A binder for this site on a toxin from Hyphomicrobiales had to suit two kinds of chemistry at once: exposed nonpolar side chains that offered surface to bury, and charged groups, mostly arginines, that would be costly to cover without a partner. All complexes described here were modeled, and all binding outcomes were predicted from them rather than measured.

Target sequence: MSRFTVSPAARSDLRDIWVYSAETWSTDQADRYVTMIEDCFGRLASRDVSGRSASQYRHGYMRLAIGSHFIFYKSAADGTIEVMRVLHQRMNHSSHLKD

Starting binder, 82 residues: SPSEEYKAKFEKIMKELRAFLEEPEVDMEELVKLILELMELIDKYGDASEAISVLEEYLKKTDDEDIKQYVEVIIAYLKAKQ

Folding the sequences together gives this model.
């Protein structure tokens, strides 16, 4: 059973990414980019792709590089993938991650 | 014809991608733009095999782990569409 959850903060991150992308490229390309990021949530849950340790920013965190962003996530005890944030690669990640 | 227009657009994007990937440093924002344009063309009209081949060859050359991780995700996406 390949499960994931998306935090309220990550949902807000995705909305912000969509707005920026639509202003920078187009609404069609923003849809494509955000959909590609969201598809990664399921791929992480099914283990089709794997991120790398992000414990240098916050203990227990993993990150997957996708486009200009990282998906920051944790794995619950039952194996559920918990998507916590989607942050630009050049942001100060430590200040944006919470336990 | 729409088929000839599509071929011309696809060939242009693939040429740009090959040239971009041969540069010593890759701008992630420009790579994302090229990939999104390529995926749009492939989703509507295309065979992903050439794009997969170019990206797989690039994986052999690059040592940037974040670019590698992104490219691996793109290859997996394109293979799933075949």
């Amino acid at each position: 059973m390949s499960r994931f959850t998306v935090s309220p903060a990550a949902r807000s991150d995705l909305r912000d990414i969509w707005v920026y992308s639509a202003e920078t490229w187009s609404t069609d390309q923003a849809d494509r980019y955000v959909t590609m990021i969201e598809d990664c949530f399921g791929r992480l849950a099914s283990r089709d792709v794997s991120g790398r340790s992000a414990s240098q920013y916050r203990h227990g965190y993993m990150r997957l590089a996708i486009g200009s962003h990282f998906i920051f996530y944790k794995s619950a005890a039952d194996g559920t993938i918990e998507v916590m944030r989607v942050l630009h690669q050049r942001m100060n990640h430590s200040s944006h991650l919470k336990d | 014809s729409p088929s000839e227009e599509y071929k011309a657009k696809f060939e242009k994007i693939m040429k740009e991608l090959r040239a971009f990937l041969e540069e010593p440093e890759v701008d992630m924002e420009e790579l994302v733009k090229l990939i999104l344009e390529l995926m749009e063309l492939i989703d509507k009209y295309g065979d992903a095999s050439e794009a997969i081949s170019v990206l797989e060859e690039y994986l052999k050359k690059t040592d940037d782990e974040d670019i590698k991780q992104y490219v691996e995700v793109i290859i997996a996406y394109l293979k799933a569409k075949q």

The binder's second helix lay against target Trp25, Arg32, Tyr33 and Met36, while its fourth crossed the strand bearing target Leu64, Ala65 and Ile66. The starting binder served as the initial working design.

The first design changed valine 73 to isoleucine, where the valine had packed against target Cys40, Leu64 and Ile66. When this edit was introduced, predicted binding improved. Ile73 kept the same partners, and its extra methyl group probably filled the nonpolar patch more completely. The edit was carried forward.

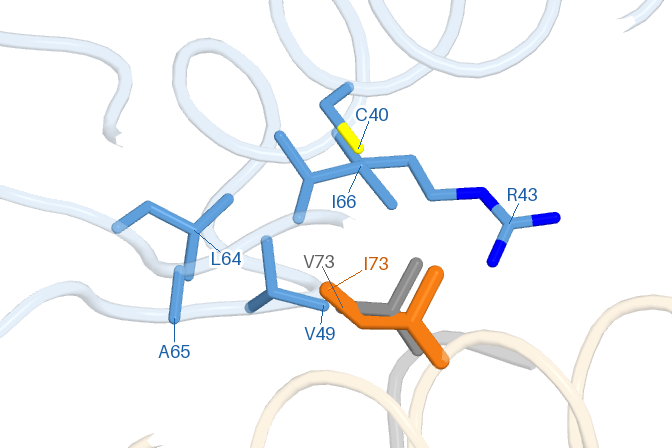
Valine 73 to isoleucine near target Cys40, Leu64 and Ile66, with the old side chain gray, the new one orange and target residues blue. These views use one predicted model apiece and draw its polar contacts as dashes; the text follows the consensus of the predictions, so the two can differ.

Glutamine 69 to valine was paired with tyrosine 77 to glutamate. The glutamine had hydrogen-bonded to the backbone of target Ser50 and Ala65 and rested on Leu64 and Ala65; the tyrosine had grazed target Arg43. Modeling suggested that the binder lost much of its affinity. Glu77 formed a salt bridge with target Arg32, but Val69 made no lasting contact. A short nonpolar side chain cannot supply those hydrogen bonds, which may explain the loss.

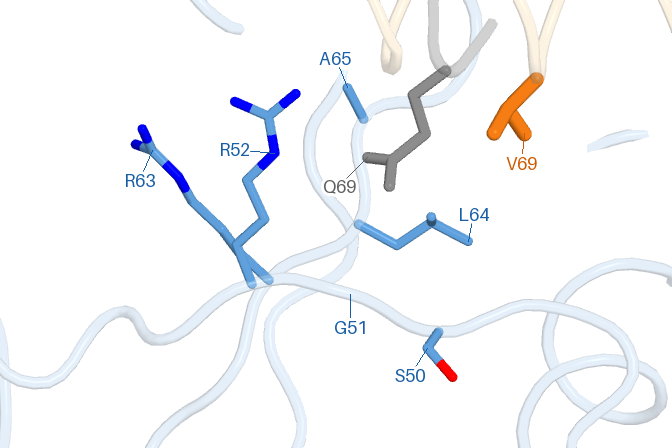
Glutamine 69 to valine near target Ser50, Leu64 and Ala65.

Isoleucine 74 to arginine replaced a residue that had leaned on target Met36. Versus the working design, this variant was predicted to be a far weaker binder. No reliable complex emerged, so contacts could not explain the result, though a long, charged side chain plausibly suited this nonpolar spot poorly.

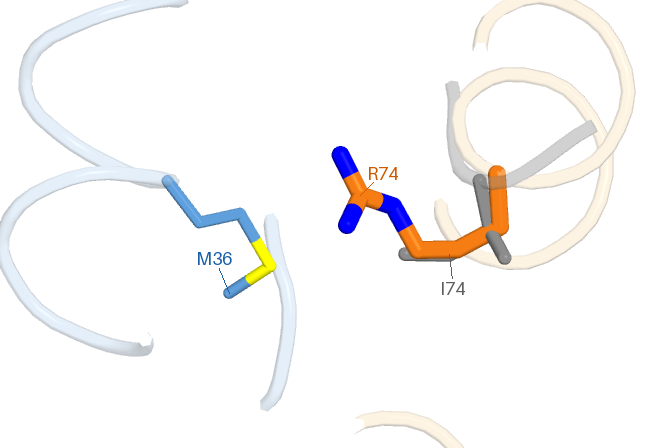
Isoleucine 74 to arginine beside target Met36.

Glutamine 69 to asparagine shortened the amide side chain that bonded to the target backbone. Computed binding went down sharply. Asn69 only brushed target Leu64 and Ala65 and made neither hydrogen bond, suggesting that a polar group here also needed sufficient reach.

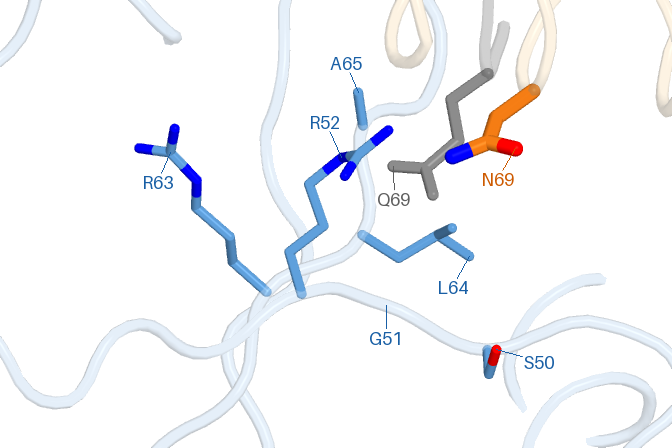
Glutamine 69 to asparagine near target Ser50, Leu64 and Ala65.

Another design combined glutamate 29 to leucine, isoleucine 73 to valine and alanine 76 to threonine. These residues had, respectively, hydrogen-bonded to target Ser68, filled the patch at target Cys40, and skimmed target Arg43. The set greatly underperformed the working design in the predictions, and its placement was uncertain. It removed a hydrogen-bonding group and reversed the earlier gain at position 73, but the costs could not be separated.

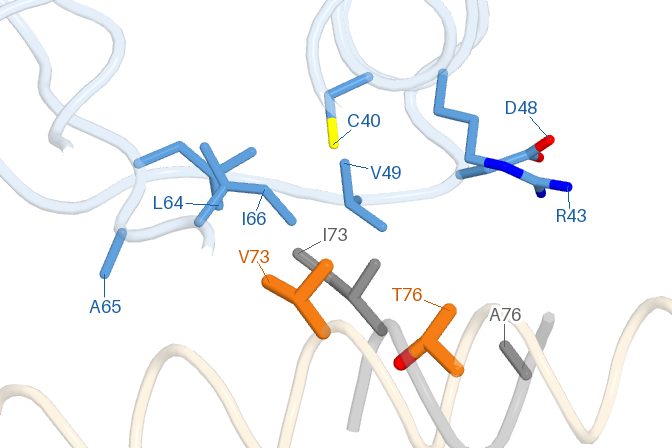
Isoleucine 73 to valine and alanine 76 to threonine near target Cys40, Arg43, Leu64 and Ile66.

Glutamine 69 to glutamate came with alanine 76 to lysine, altering the backbone-bonding amide and the small residue near target Arg43. Bearing both edits, the binder was expected to bind more strongly. Glu69, as long as glutamine, kept the bond to the target Ala65 backbone and added a salt bridge with Arg52. Lys76 paired with target Asp48 and lay against Val49. Either charge match could have helped, and both edits entered the working design.

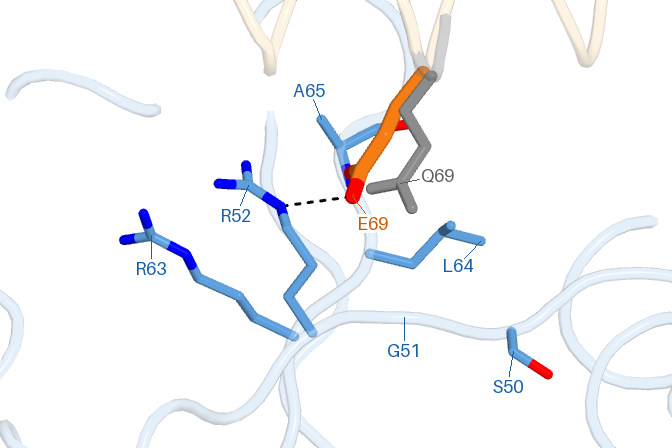
Glutamine 69 to glutamate near target Arg52 and Ala65.

Aspartate 66 to leucine and lysine 76 to asparagine replaced salt-bridge partners of target Arg52 and Asp48, respectively. When they were introduced, modeled binding declined steeply. Leu66 retained only the packing against target Phe70, and Asn76 scarcely reached target Arg43. Binder Glu65 and Glu69 picked up bridges to target Arg52 and Arg63, which apparently did not compensate.

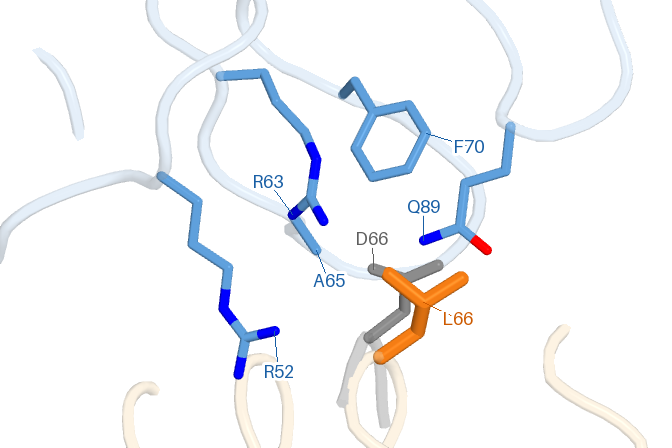
Aspartate 66 to leucine near target Arg52 and Phe70.

Lysine 33 to glycine, methionine 39 to alanine and isoleucine 74 to arginine were tested together. The lysine had lain against target Trp25, the other two against target Met36. Modeling indicated a large loss of affinity. Gly33 and Ala39 hardly touched the target, although Arg74 still met Met36. Arginine 74 had already fared badly alone, and lost packing and a helix-weakening glycine may have added to the cost.

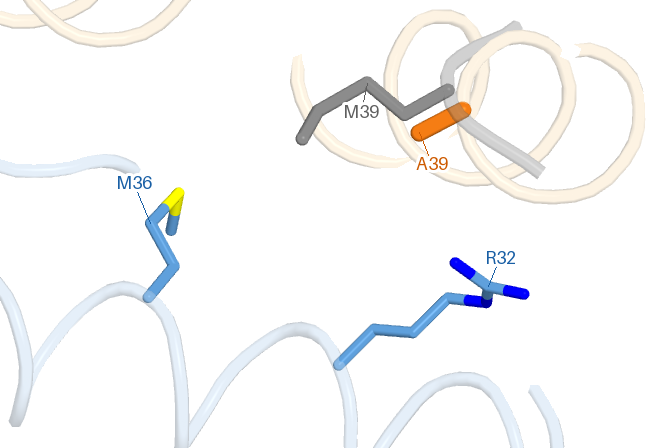
Methionine 39 to alanine near target Arg32 and Met36.

The next design carried leucine 36 to isoleucine, glutamate 69 to aspartate and lysine 76 to glutamate. The leucine had nestled among target Trp25, Gln29, Arg32 and Tyr33, while the others had bridged to target Arg52 and Asp48. Against the working design, it was predicted to be the weaker binder. Ile36 lost contact with target Arg32, Asp69 kept its salt bridge but missed the Ala65 backbone, and Glu76 no longer paired with Asp48. Altered shape, shorter reach and reversed charge were all plausible causes.

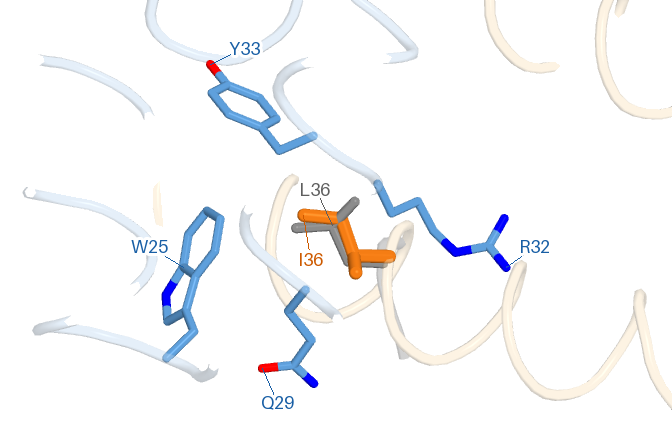
Leucine 36 to isoleucine among target Trp25, Gln29, Arg32 and Tyr33.

Tyrosine 45 to isoleucine altered a second-helix residue with no persistent target contact. Predicted binding stayed about level. Ile45 likewise lay outside the interface, probably explaining the indifference, and the edit was not kept.

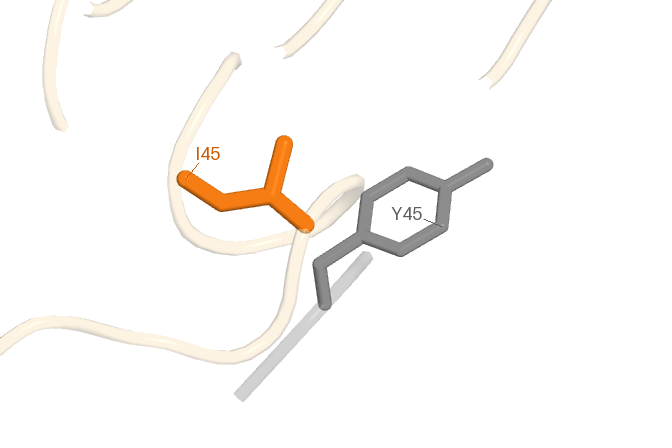
Tyrosine 45 to isoleucine, with no target residue near enough to draw.

Methionine 39 to glutamate accompanied tyrosine 70 to leucine. The methionine had touched target Met36, and the tyrosine had covered target Ile66 and Gly67. In the calculations, the pair underperformed the working design. Glu39 bridged to target Arg32 and Leu70 kept the tyrosine's partners, but binder Met28 lost its packing and binder Glu40 sat close to the like-charged target Asp28. The second helix may have shifted unfavorably.

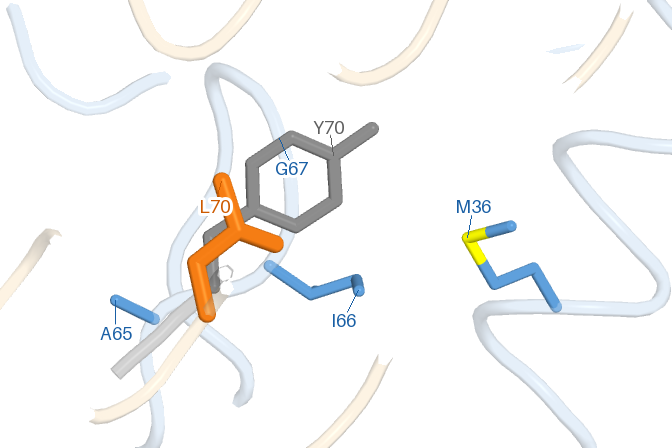
Tyrosine 70 to leucine near target Ile66 and Gly67.

Leucine 36 to valine, glutamate 65 to aspartate and tyrosine 70 to valine shortened residues lying, respectively, beside target Trp25 and Tyr33, at the fringe of Arg52, and over Ile66 and Gly67. With these edits, the binder was expected to bind far less strongly. The model settled on no dependable arrangement, perhaps because two valines left too little surface for packing.

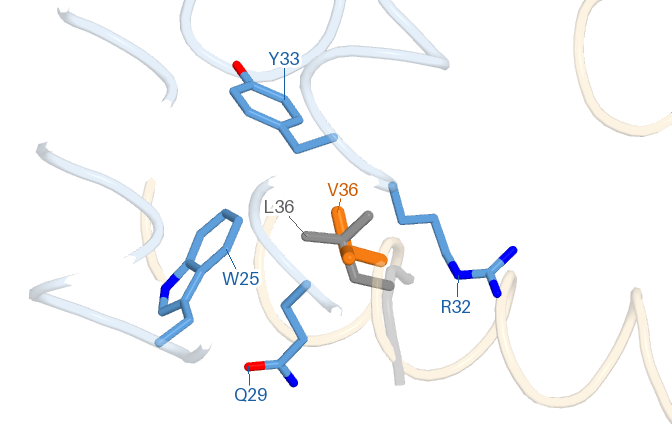
Leucine 36 to valine near target Trp25 and Tyr33.

Glutamate 69 to asparagine and tyrosine 77 to histidine changed the partner of target Arg52 and Ala65, and a ring that grazed target Asp39 and Arg43. When both were introduced, computed binding fell greatly. His77 packed against target Met36, but Asn69 lost both the salt bridge and the backbone bond. Its earlier showing alone made asparagine the likelier cause.

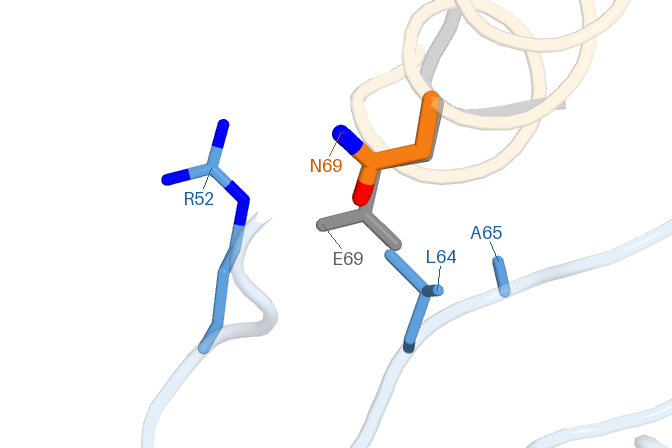
Glutamate 69 to asparagine near target Arg52, Leu64 and Ala65.

Glutamate 37 to aspartate, glutamate 65 to aspartate and lysine 76 to arginine each preserved charge. The glutamates had lightly touched target Gln29 and Arg52, and the lysine had engaged target Asp48 and Val49. Modeling suggested that affinity was roughly retained. Asp37 hydrogen-bonded to target Gln29, Asp65 remained peripheral, and Arg76 bound both the side chain and backbone of target Asp48. Either positive residue seemed serviceable at position 76, and the working design stood.

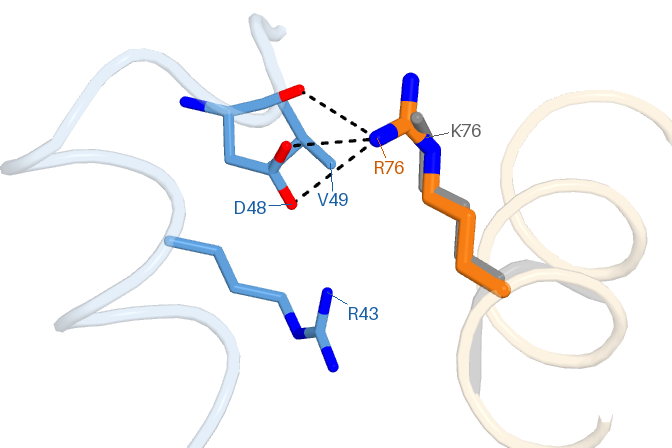
Lysine 76 to arginine near target Asp48 and Val49.

Glutamate 65 to aspartate was then made alone, at the edge of target Arg52. Versus the working design, the variant was predicted to bind about equally well, and it was not adopted. Asp65 formed a salt bridge with Arg52, perhaps redundant because binder Asp66 and Glu69 already engaged that arginine. This also pointed to the valines as the trouble in the earlier design containing Val36, Asp65 and Val70.

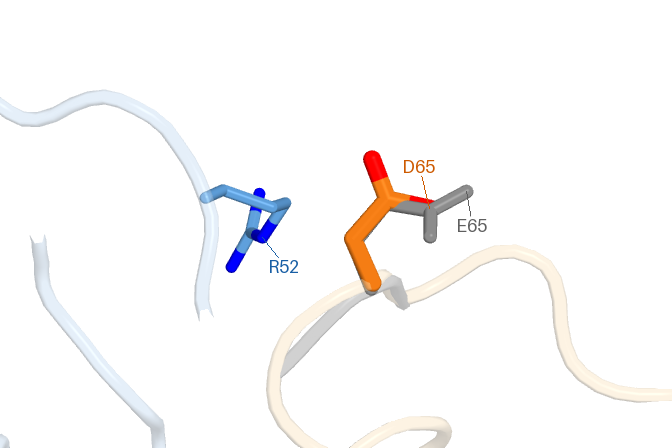
Glutamate 65 to aspartate beside target Arg52.

Methionine 28 to alanine, tyrosine 77 to methionine and alanine 80 to glutamate were combined. The methionine had rested on target Gly67 and Ser68, the tyrosine had skimmed target Asp39 and Arg43, and the alanine had made no regular contact. Predicted binding went up. Ala28 still touched target Ser68, Met77 packed against target Met36 and Asp39, and Glu80 bridged to target Arg43, despite lying near the like-charged Asp48. Flexible packing and a new charge pair probably contributed, though no edit was isolated. All three were kept.

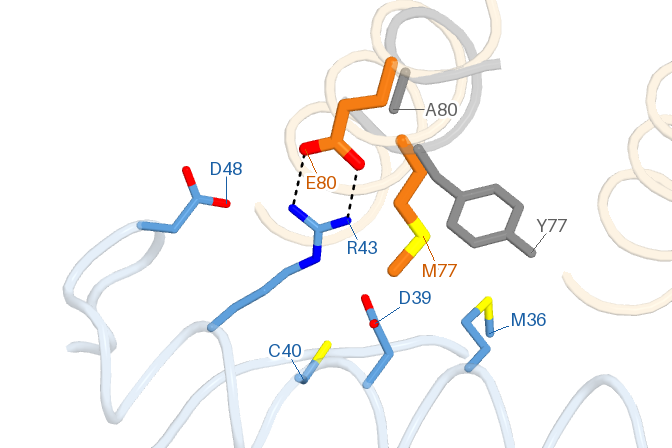
Tyrosine 77 to methionine and alanine 80 to glutamate near target Met36, Asp39, Arg43 and Asp48.

That design was the best overall, with a confidently modeled interface and far better predicted binding than the start. It carried Ala28, Glu69, Ile73, Lys76, Met77 and Glu80.

Final binder: SPSEEYKAKFEKIMKELRAFLEEPEVDAEELVKLILELMELIDKYGDASEAISVLEEYLKKTDDEDIKEYVEIIIKMLKEKQ

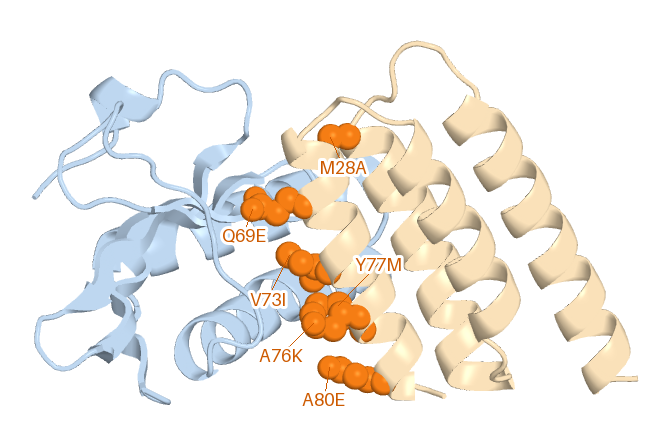
The final complex, with the target pale blue, the binder pale orange and side chains differing from the start as orange spheres.

The predictions favored a well-filled nonpolar center: binder Val32 and Leu36 against target Trp25 and Tyr33, Tyr70 over target Ile66 and Gly67, Ile73 in the Cys40 patch, and Ile74 and Met77 toward target Met36. Around it they favored complementary charges, with acids at binder positions 43, 66 and 80 facing target Arg32, Arg52 and Arg43, and lysine or arginine at 76 facing target Asp48. Binder position 69 did best with a polar side chain long enough to reach the target Ala65 backbone, with glutamate also engaging Arg52. The predictions disfavored short side chains at 69, arginine at 74, and combinations that trimmed the packing at 36 and 70 or removed the charge pairs at 66 and 76. Extra salt bridges did not appear to make up for such losses.